# Side-chain changes in a nanobody designed against a PemK/MazF toxin

The target was a type II toxin-antitoxin system PemK/MazF family toxin from Euryarchaeota.

Target sequence: MPKQGEIWTAPFPYFDDRGKLTFKIRPTLIVSNDEFNDNALDVIICQISRFEYERILKLPSKMRSKIKIITNNDLDPNTSGKLRNISIIKPYKLFSISKDKLNNYKFIGKLKPKAMSEISLVLKEVFQTENISSQDTP

Starting nanobody, numbered sequentially along the chain: QVQLQESGGGLVQAGGSLRLSCAASGTTSGIVYTGWYRQAPGKERELVAGILSNGKTNYADSVKSRFTISRDNAKNTVYLQMNSLKPEDTAVYYCAALDSEGPPTIYWGQGTQVTVSS

This is the structural model for those sequences.
């Protein structure tokens, strides 16, 4: 069954040049944790795209800190194929896909634990899950 | 942290050549991109040439047949060979490197002046 940190091809939504919502099959990273993955019908994936340095250089530093640049060095060598390009993971570009549908697509590889931990940290920062304070109630 | 040191700038007559060097020091293993940029007075900084860690290169249209970017991994140095120089190539040339270890970080050199006299 699909596990956190695995990279699978999957249909991922985007808006084309005319602004129409469409889907393109591309590499995606499973970011949902394995307790969720084992018990839900879906997994949560995020976008992987080609590295384009000019776009990265133009990003404000705060937005640049929300992406992860990966190479094949970031993949577990024992279980992984190859990414064709230096790639960008955008953890904040999320999509939910059923496990049944995902199983029709191709497993590519798995991130090493360090790379996956960096992705998880970005997700926590974007959602501010650790900064939410409880309110006292009588 | 990454430090970049440019060298090789100077004054040269039109039609001449210069080779710029960008030496990287510090923790350089995460650099995925190194690029040369230039800025003439009163103009915006523009890309000249870039090289990825996988060896792929790209060039601005204005320099494509005249300039060559290359890398020496043993020296952690990226070169820009500039041939057939024109007065319009006059600018301060900057080296930039993108480090992918942790949050992506861009490092810039201090710049080196290239002046092409007619």
């Amino acid at each position: 069954m699909p596990k956190q940190g695995e990279i699978w091809t999957a249909p991922f939504p985007y808006f084309d040049d005319r602004g129409k919502l469409t889907f393109k099959i591309r590499p995606t990273l499973i970011v949902s944790n394995d307790e969720f993955n084992d018990n839900a019908l879906d997994v949560i994936i995020c976008q992987i795209s080609r590295f384009e340095y000019e776009r990265i250089l133009k990003l404000p530093s705060k937005m640049r800190s929300k992406i992860k640049i990966i190479t094949n060095n970031d993949l577990d060598p024992n279980t992984s194929g190859k990414l064709r390009n230096i790639s960008i993971i955008k953890p904040y570009k999320l999509f939910s896909i059923s496990k049944d549908k995902l199983n029709n697509y191709k497993f590519i590889g798995k991130l090493k634990p360090k790379a996956m931990s960096e992705i998880s940290l970005v997700l926590k920062e974007v959602f501010q899950t650790e900064n939410i304070s409880s309110q006292d109630t009588p | 942290q990454v430090q970049l040191q440019e060298s090789g700038g100077g004054l040269v007559q039109a039609g001449g050549s210069l080779r710029l060097s960008c030496a990287a020091s510090g923790t350089t293993s995460g650099i995925v991109y190194t690029g040369w940029y230039r800025q003439a007075p009163g103009k915006e900084r523009e890309l000249v040439a870039g090289i990825l860690s996988n060896g792929k290169t790209n060039y601005a249209d204005s320099v494509k047949s005249r300039f060559t970017i290359s890398r020496d991994n043993a020296k952690n140095t990226v070169y820009l060979q500039m041939n057939s120089l024109k007065p319009e190539d006059t600018a301060v040339y900057y080296c930039a490197a993108l480090d992918s270890e942790g949050p992506p970080t861009i490092y810039w050199g201090q710049g080196t002046q290239v002046t092409v006299s007619s």

Every structure, gain, loss and neutral effect described here was estimated by computation, not measured.

## Step 1: Y33F and N54D

In the binder's CDR1, Tyr33 lay against target Phe51, Tyr53 and Leu57, while Asn54 in CDR2 grazed target Ile86. The calculation favored the pair of changes, and this design became the template for the next step.

Phe33 kept both aromatic partners but left Leu57. Asp54 settled against Ile86, and binder Leu52 gained target Tyr53 and Ile86, although binder Asn58 lost its packing with Tyr53. Closer nonpolar contact may explain the gain, which cannot be assigned to either change alone.

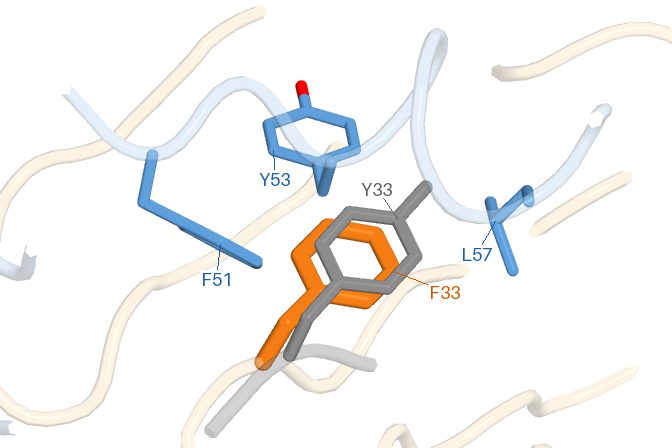
Y33F is shown with target Phe51, Tyr53 and Leu57, with the old side chain gray, the new one orange and target residues blue. Dashes in these pictures mark polar contacts in a single prediction; the text follows the consensus of the predictions, so the two can differ.

## Step 2: F33V and N58E

Phe33 touched target Phe51 and Tyr53, and Asn58 in CDR2 hydrogen-bonded to that tyrosine. Computed binding went down sharply.

Val33 reached both rings, but Glu58 only brushed Tyr53. Binder Asp54 shifted from target Ile86 to Asn85, and two further hydrogen bonds vanished: binder Tyr37 to target Glu54, and binder Lys56 to target Asn85. The smaller surface of valine and the lost bonds could both have contributed.

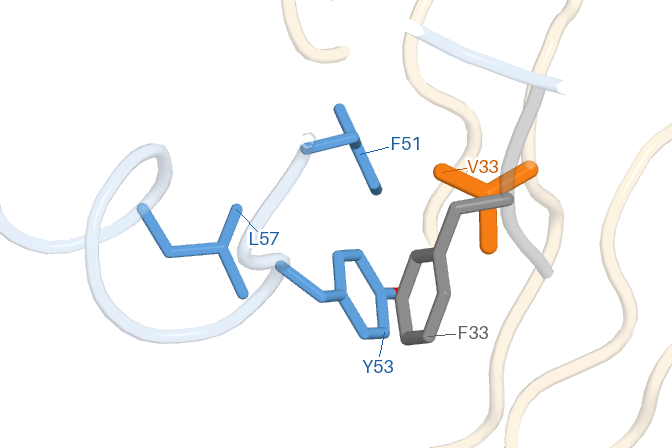
F33V is shown with target Phe51, Tyr53 and Leu57.

## Step 3: S53D and L98N

Ser53 in CDR2 lightly touched target Thr71 and Ile86, and Leu98 in CDR3 nestled against target Phe51, Ile56 and Ile69. The model rated the variant far less likely to bind.

It could not be placed reliably on the target, so its contacts were unknown. Burying a small amide among nonpolar side chains was plausibly costly, as was bringing a charge near Ile86.

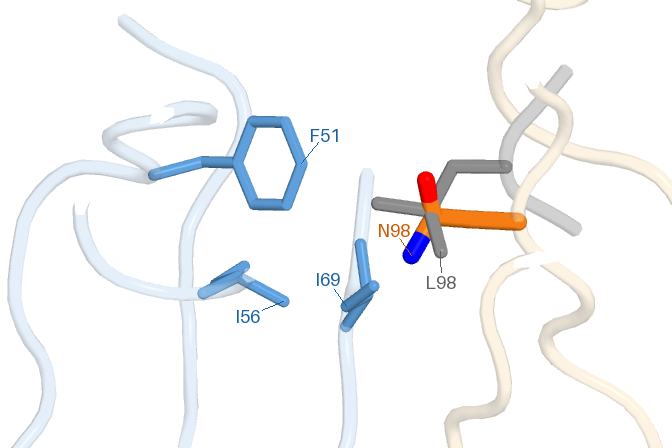
L98N is shown with target Phe51, Ile56 and Ile69.

## Step 4: D54L and P103N

Asp54 rested on target Ile86, and Pro103 in CDR3 on target Ser65. The result was a predicted loss.

Leu54 moved to target Asn85, Asn103 stayed by Ser65, and binder Val32 gained target Ile86. However, the hydrogen bonds from binder Tyr37 and Lys56 disappeared, along with a backbone bond between binder Ser100 and target Lys68. Removing the rigid proline may have loosened CDR3.

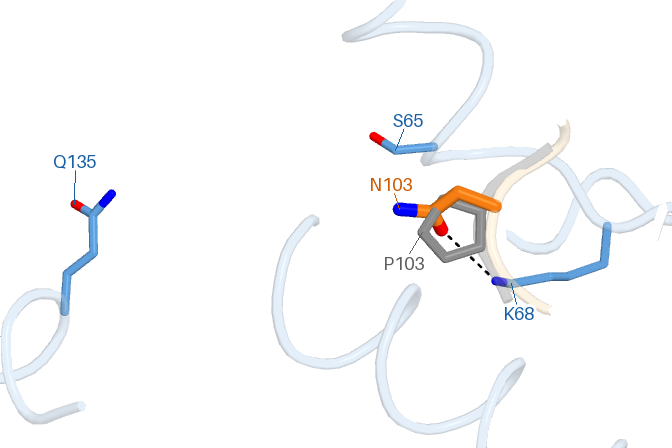
P103N is shown with target Ser65, Lys68 and Gln135.

## Step 5: D54M

Asp54, next to target Ile86, was now replaced alone. Computed binding stayed about level, and the template was kept.

Met54 only skimmed target Asn85 and Ile86, and binder Phe33 reached target Leu57. The hydrogen bonds from binder Tyr37 and Lys56 were again absent, which suggested that neither they nor the charge at position 54 were essential.

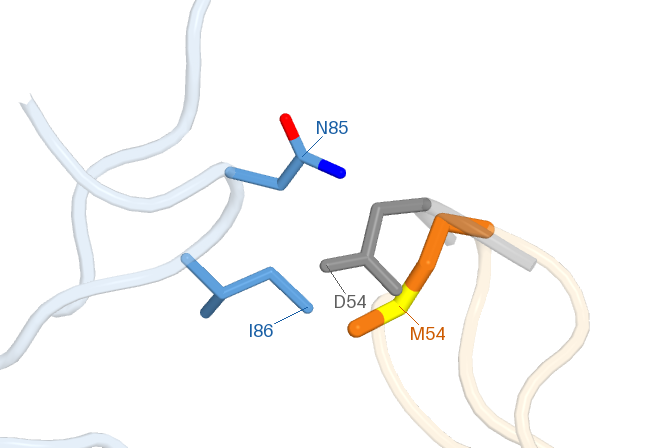
D54M is shown with target Asn85 and Ile86.

## Step 6: D54N and S100P

Asp54 contacted target Ile86, while Ser100 in CDR3 lay against target Ile69 and made the backbone hydrogen bond to Lys68. This combination was strongly disfavored by the calculation.

Asn54 retained only faint contacts. Pro100 still met Ile69 but lacked the bond, and binder Val32 and Leu98 both lost Ile69. Proline has no amide hydrogen and restricts the backbone, so it may have distorted the loop, though undoing N54D could also have mattered.

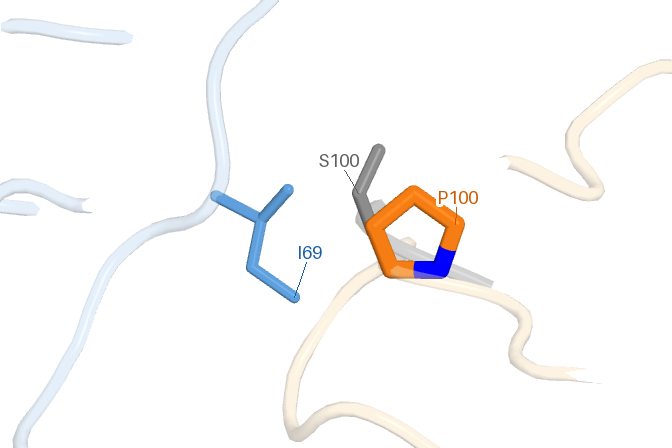
S100P is shown with target Ile69.

## Step 7: L98G and G102P

Leu98 touched target Phe51, Ile56 and Ile69, and Gly102 in CDR3 sat at the fringe of target Lys68 and Glu118. The variant was predicted to bind much more weakly.

Gly98 gave up all three partners and merely grazed target Tyr53, while Pro102 stayed peripheral. Binder Leu52 and Asn58 lost their hold on Tyr53, and the Ser100 backbone bond broke. An empty hydrophobic site and a strained loop were both plausible causes.

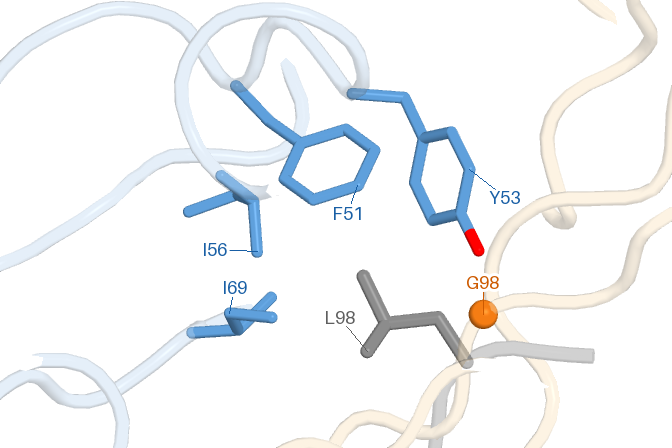
L98G is shown with target Phe51, Tyr53, Ile56 and Ile69.

## Step 8: V32I

Val32 in CDR1 fitted against target Phe51 and Ile69. With one extra carbon there, computed binding went down.

Ile32 kept both partners, but binder Phe33 lost Phe51 and binder Leu98 lost Ile69. The larger side chain seemed to hold its neighbors away from a snug site.

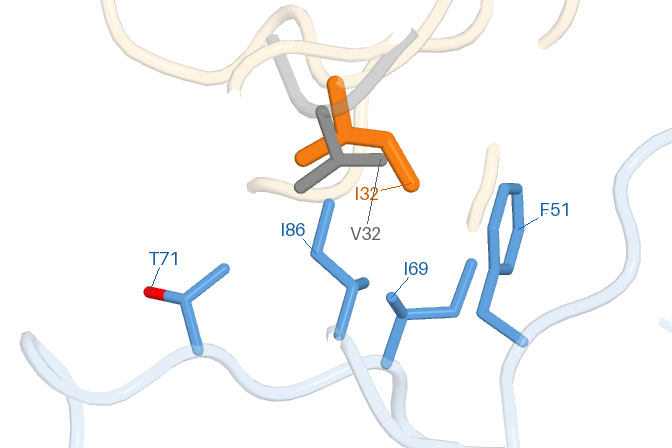
V32I is shown with target Phe51, Ile69, Thr71 and Ile86.

## Step 9: D99R and S100P

Asp99 in CDR3 had no lasting contact with the target, whereas Ser100 engaged target Lys68 and Ile69. The calculation disfavored the pair.

Arg99 found no partner either. As in step 6, Pro100 lacked the backbone bond, and binder Val32 and Leu98 left Ile69. The repeated pattern pointed toward the proline, although it was never tested alone.

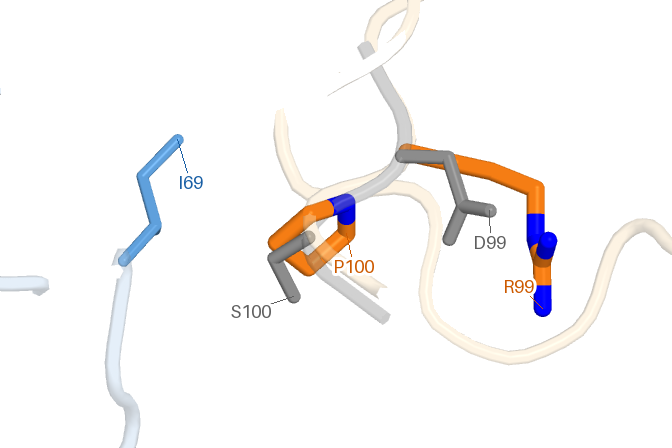
S100P and D99R are shown with target Ile69.

## Step 10: E101D

Glu101 in CDR3 formed a salt bridge with target Lys114, close to the like charge of target Glu118. Shortening it had little predicted effect, so the template stood.

Aspartate kept both the attraction and the nearby repulsion, though the binder Tyr37 hydrogen bond was lost. Either acid apparently served, perhaps because a flexible lysine can adjust its reach.

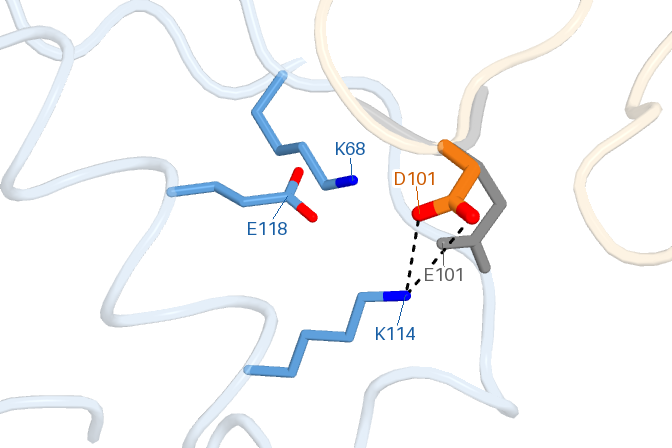
E101D is shown with target Lys68, Lys114 and Glu118.

## Step 11: T57I and L98H

Thr57 in CDR2 made no persistent target contact, and Leu98 lay against target Phe51, Ile56 and Ile69. Together the changes gave a predicted gain and were carried into a new template.

Ile57 remained out of contact. His98 kept Phe51 and Ile56 and traded Ile69 for target Tyr53 and Leu57. Binder Val32 gained target Ile86, binder Trp108 reached Leu57, and binder Glu101 no longer sat near target Glu118. Histidine is polar, but its ring may have covered this patch more broadly; an indirect effect of Ile57 was also possible.

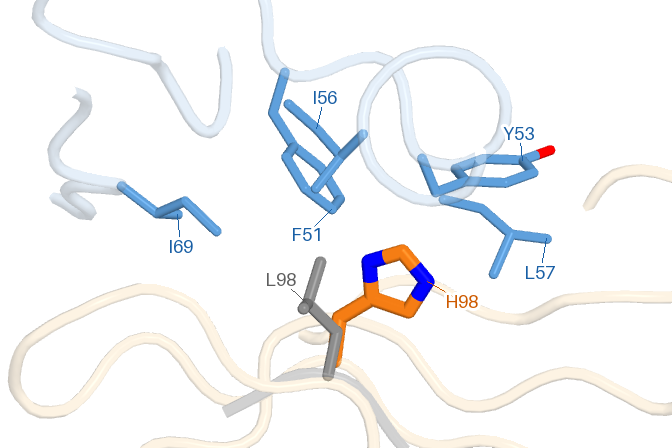
L98H is shown with target Phe51, Tyr53, Ile56, Leu57 and Ile69.

## Step 12: F33Y and L52F

Phe33 and the CDR2 residue Leu52 both touched target Phe51 and Tyr53, and Leu52 also met Ile86. A large predicted loss followed.

Tyr33 kept both contacts, but Phe52 lost Tyr53 and the binder Tyr37 hydrogen bond disappeared. Two enlarged side chains may have crowded the same pair of target rings.

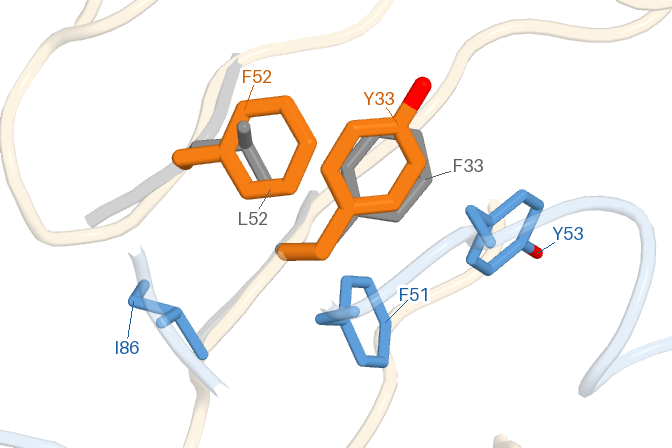
L52F and F33Y are shown with target Phe51, Tyr53 and Ile86.

## Step 13: V32Y

Val32 now sat among target Phe51, Ile69 and Ile86. With tyrosine there, the design was much less likely to bind, by the model.

No dependable arrangement of the complex emerged. Since even isoleucine had been disfavored, a bulky ring probably did not fit.

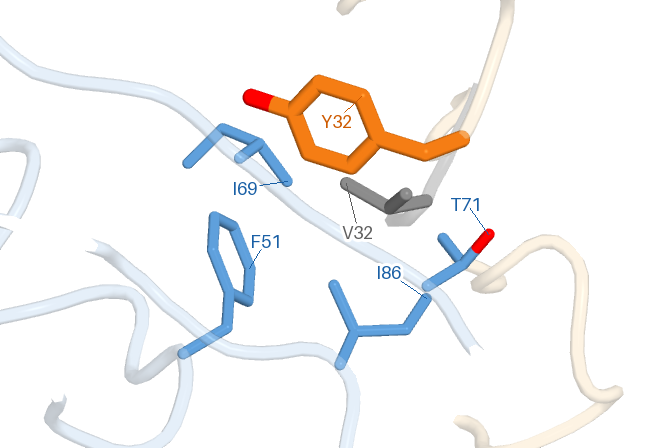
V32Y is shown with target Phe51, Ile69, Thr71 and Ile86.

## Step 14: G102S

Gly102 had only glancing contact with target Lys68 and Glu118. Computed binding fell steeply.

Ser102 added a hydrogen bond to Glu118, so the contacts did not explain the outcome. The loop may have needed a backbone shape that glycine adopts most easily, which would also fit the proline variant in step 7.

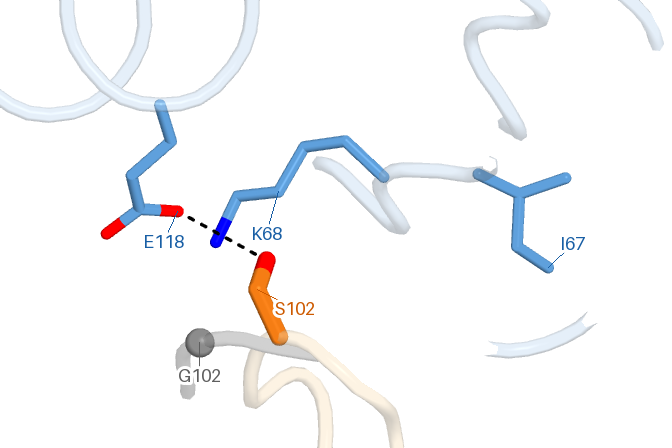
G102S is shown with target Ile67, Lys68 and Glu118.

## Step 15: H98I

His98 contacted target Phe51, Tyr53, Ile56 and Leu57. The isoleucine variant was predicted to bind more tightly and became the template.

Ile98 kept all four partners, and binder Pro104 recovered a backbone hydrogen bond to target Arg64. Binder Trp108 left Leu57, and binder Glu101 again approached target Glu118. Isoleucine probably covered the same patch without the cost of burying polar nitrogens.

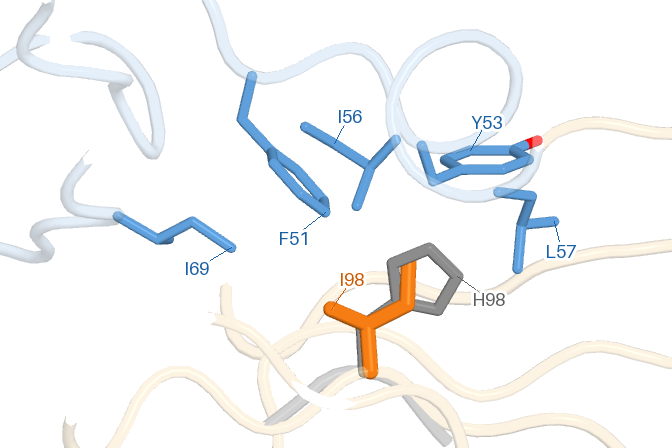
H98I is shown with target Phe51, Tyr53, Ile56, Leu57 and Ile69.

## What the predictions favor

The best design came from step 15. It carried Y33F, N54D, T57I and L98I relative to the start, had a confidently modelled interface, and was predicted to bind much more tightly.

Final sequence: QVQLQESGGGLVQAGGSLRLSCAASGTTSGIVFTGWYRQAPGKERELVAGILSDGKINYADSVKSRFTISRDNAKNTVYLQMNSLKPEDTAVYYCAAIDSEGPPTIYWGQGTQVTVSS

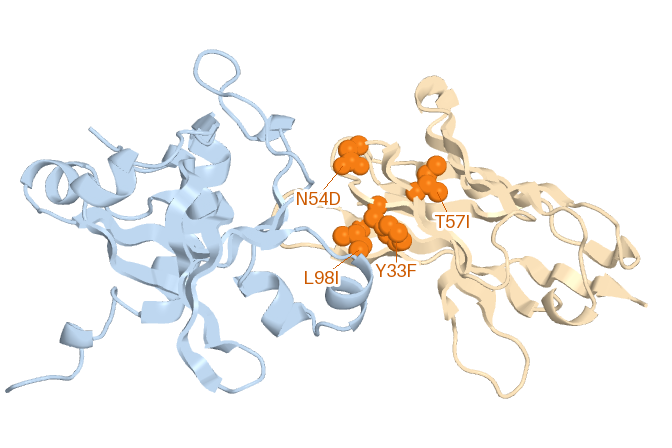
The final complex is shown with the target pale blue, the binder pale orange and the side chains that differ from the start as orange spheres.

The predictions favor close nonpolar coverage of target Phe51, Tyr53, Ile56, Leu57, Ile69 and Ile86. In the binder, this means a small valine at 32 and isoleucine at 98, with Phe33 and Leu52 supported by paired changes only. Binder Leu47, Pro104 and Ile106 added packing but were never varied.

Around that core, the favored design kept binder Asn58 bonded to target Tyr53, backbone bonds from binder Ser100 and Pro104 to target Lys68 and Arg64, and an acid at 101 facing target Lys114. Binder position 54 accepted aspartate or methionine.

The calculations argue against extra bulk at binder position 32 and against replacing Gly102. Less directly, they warn against asparagine or glycine at 98, phenylalanine at 52, proline at 100 and the removal of Pro103.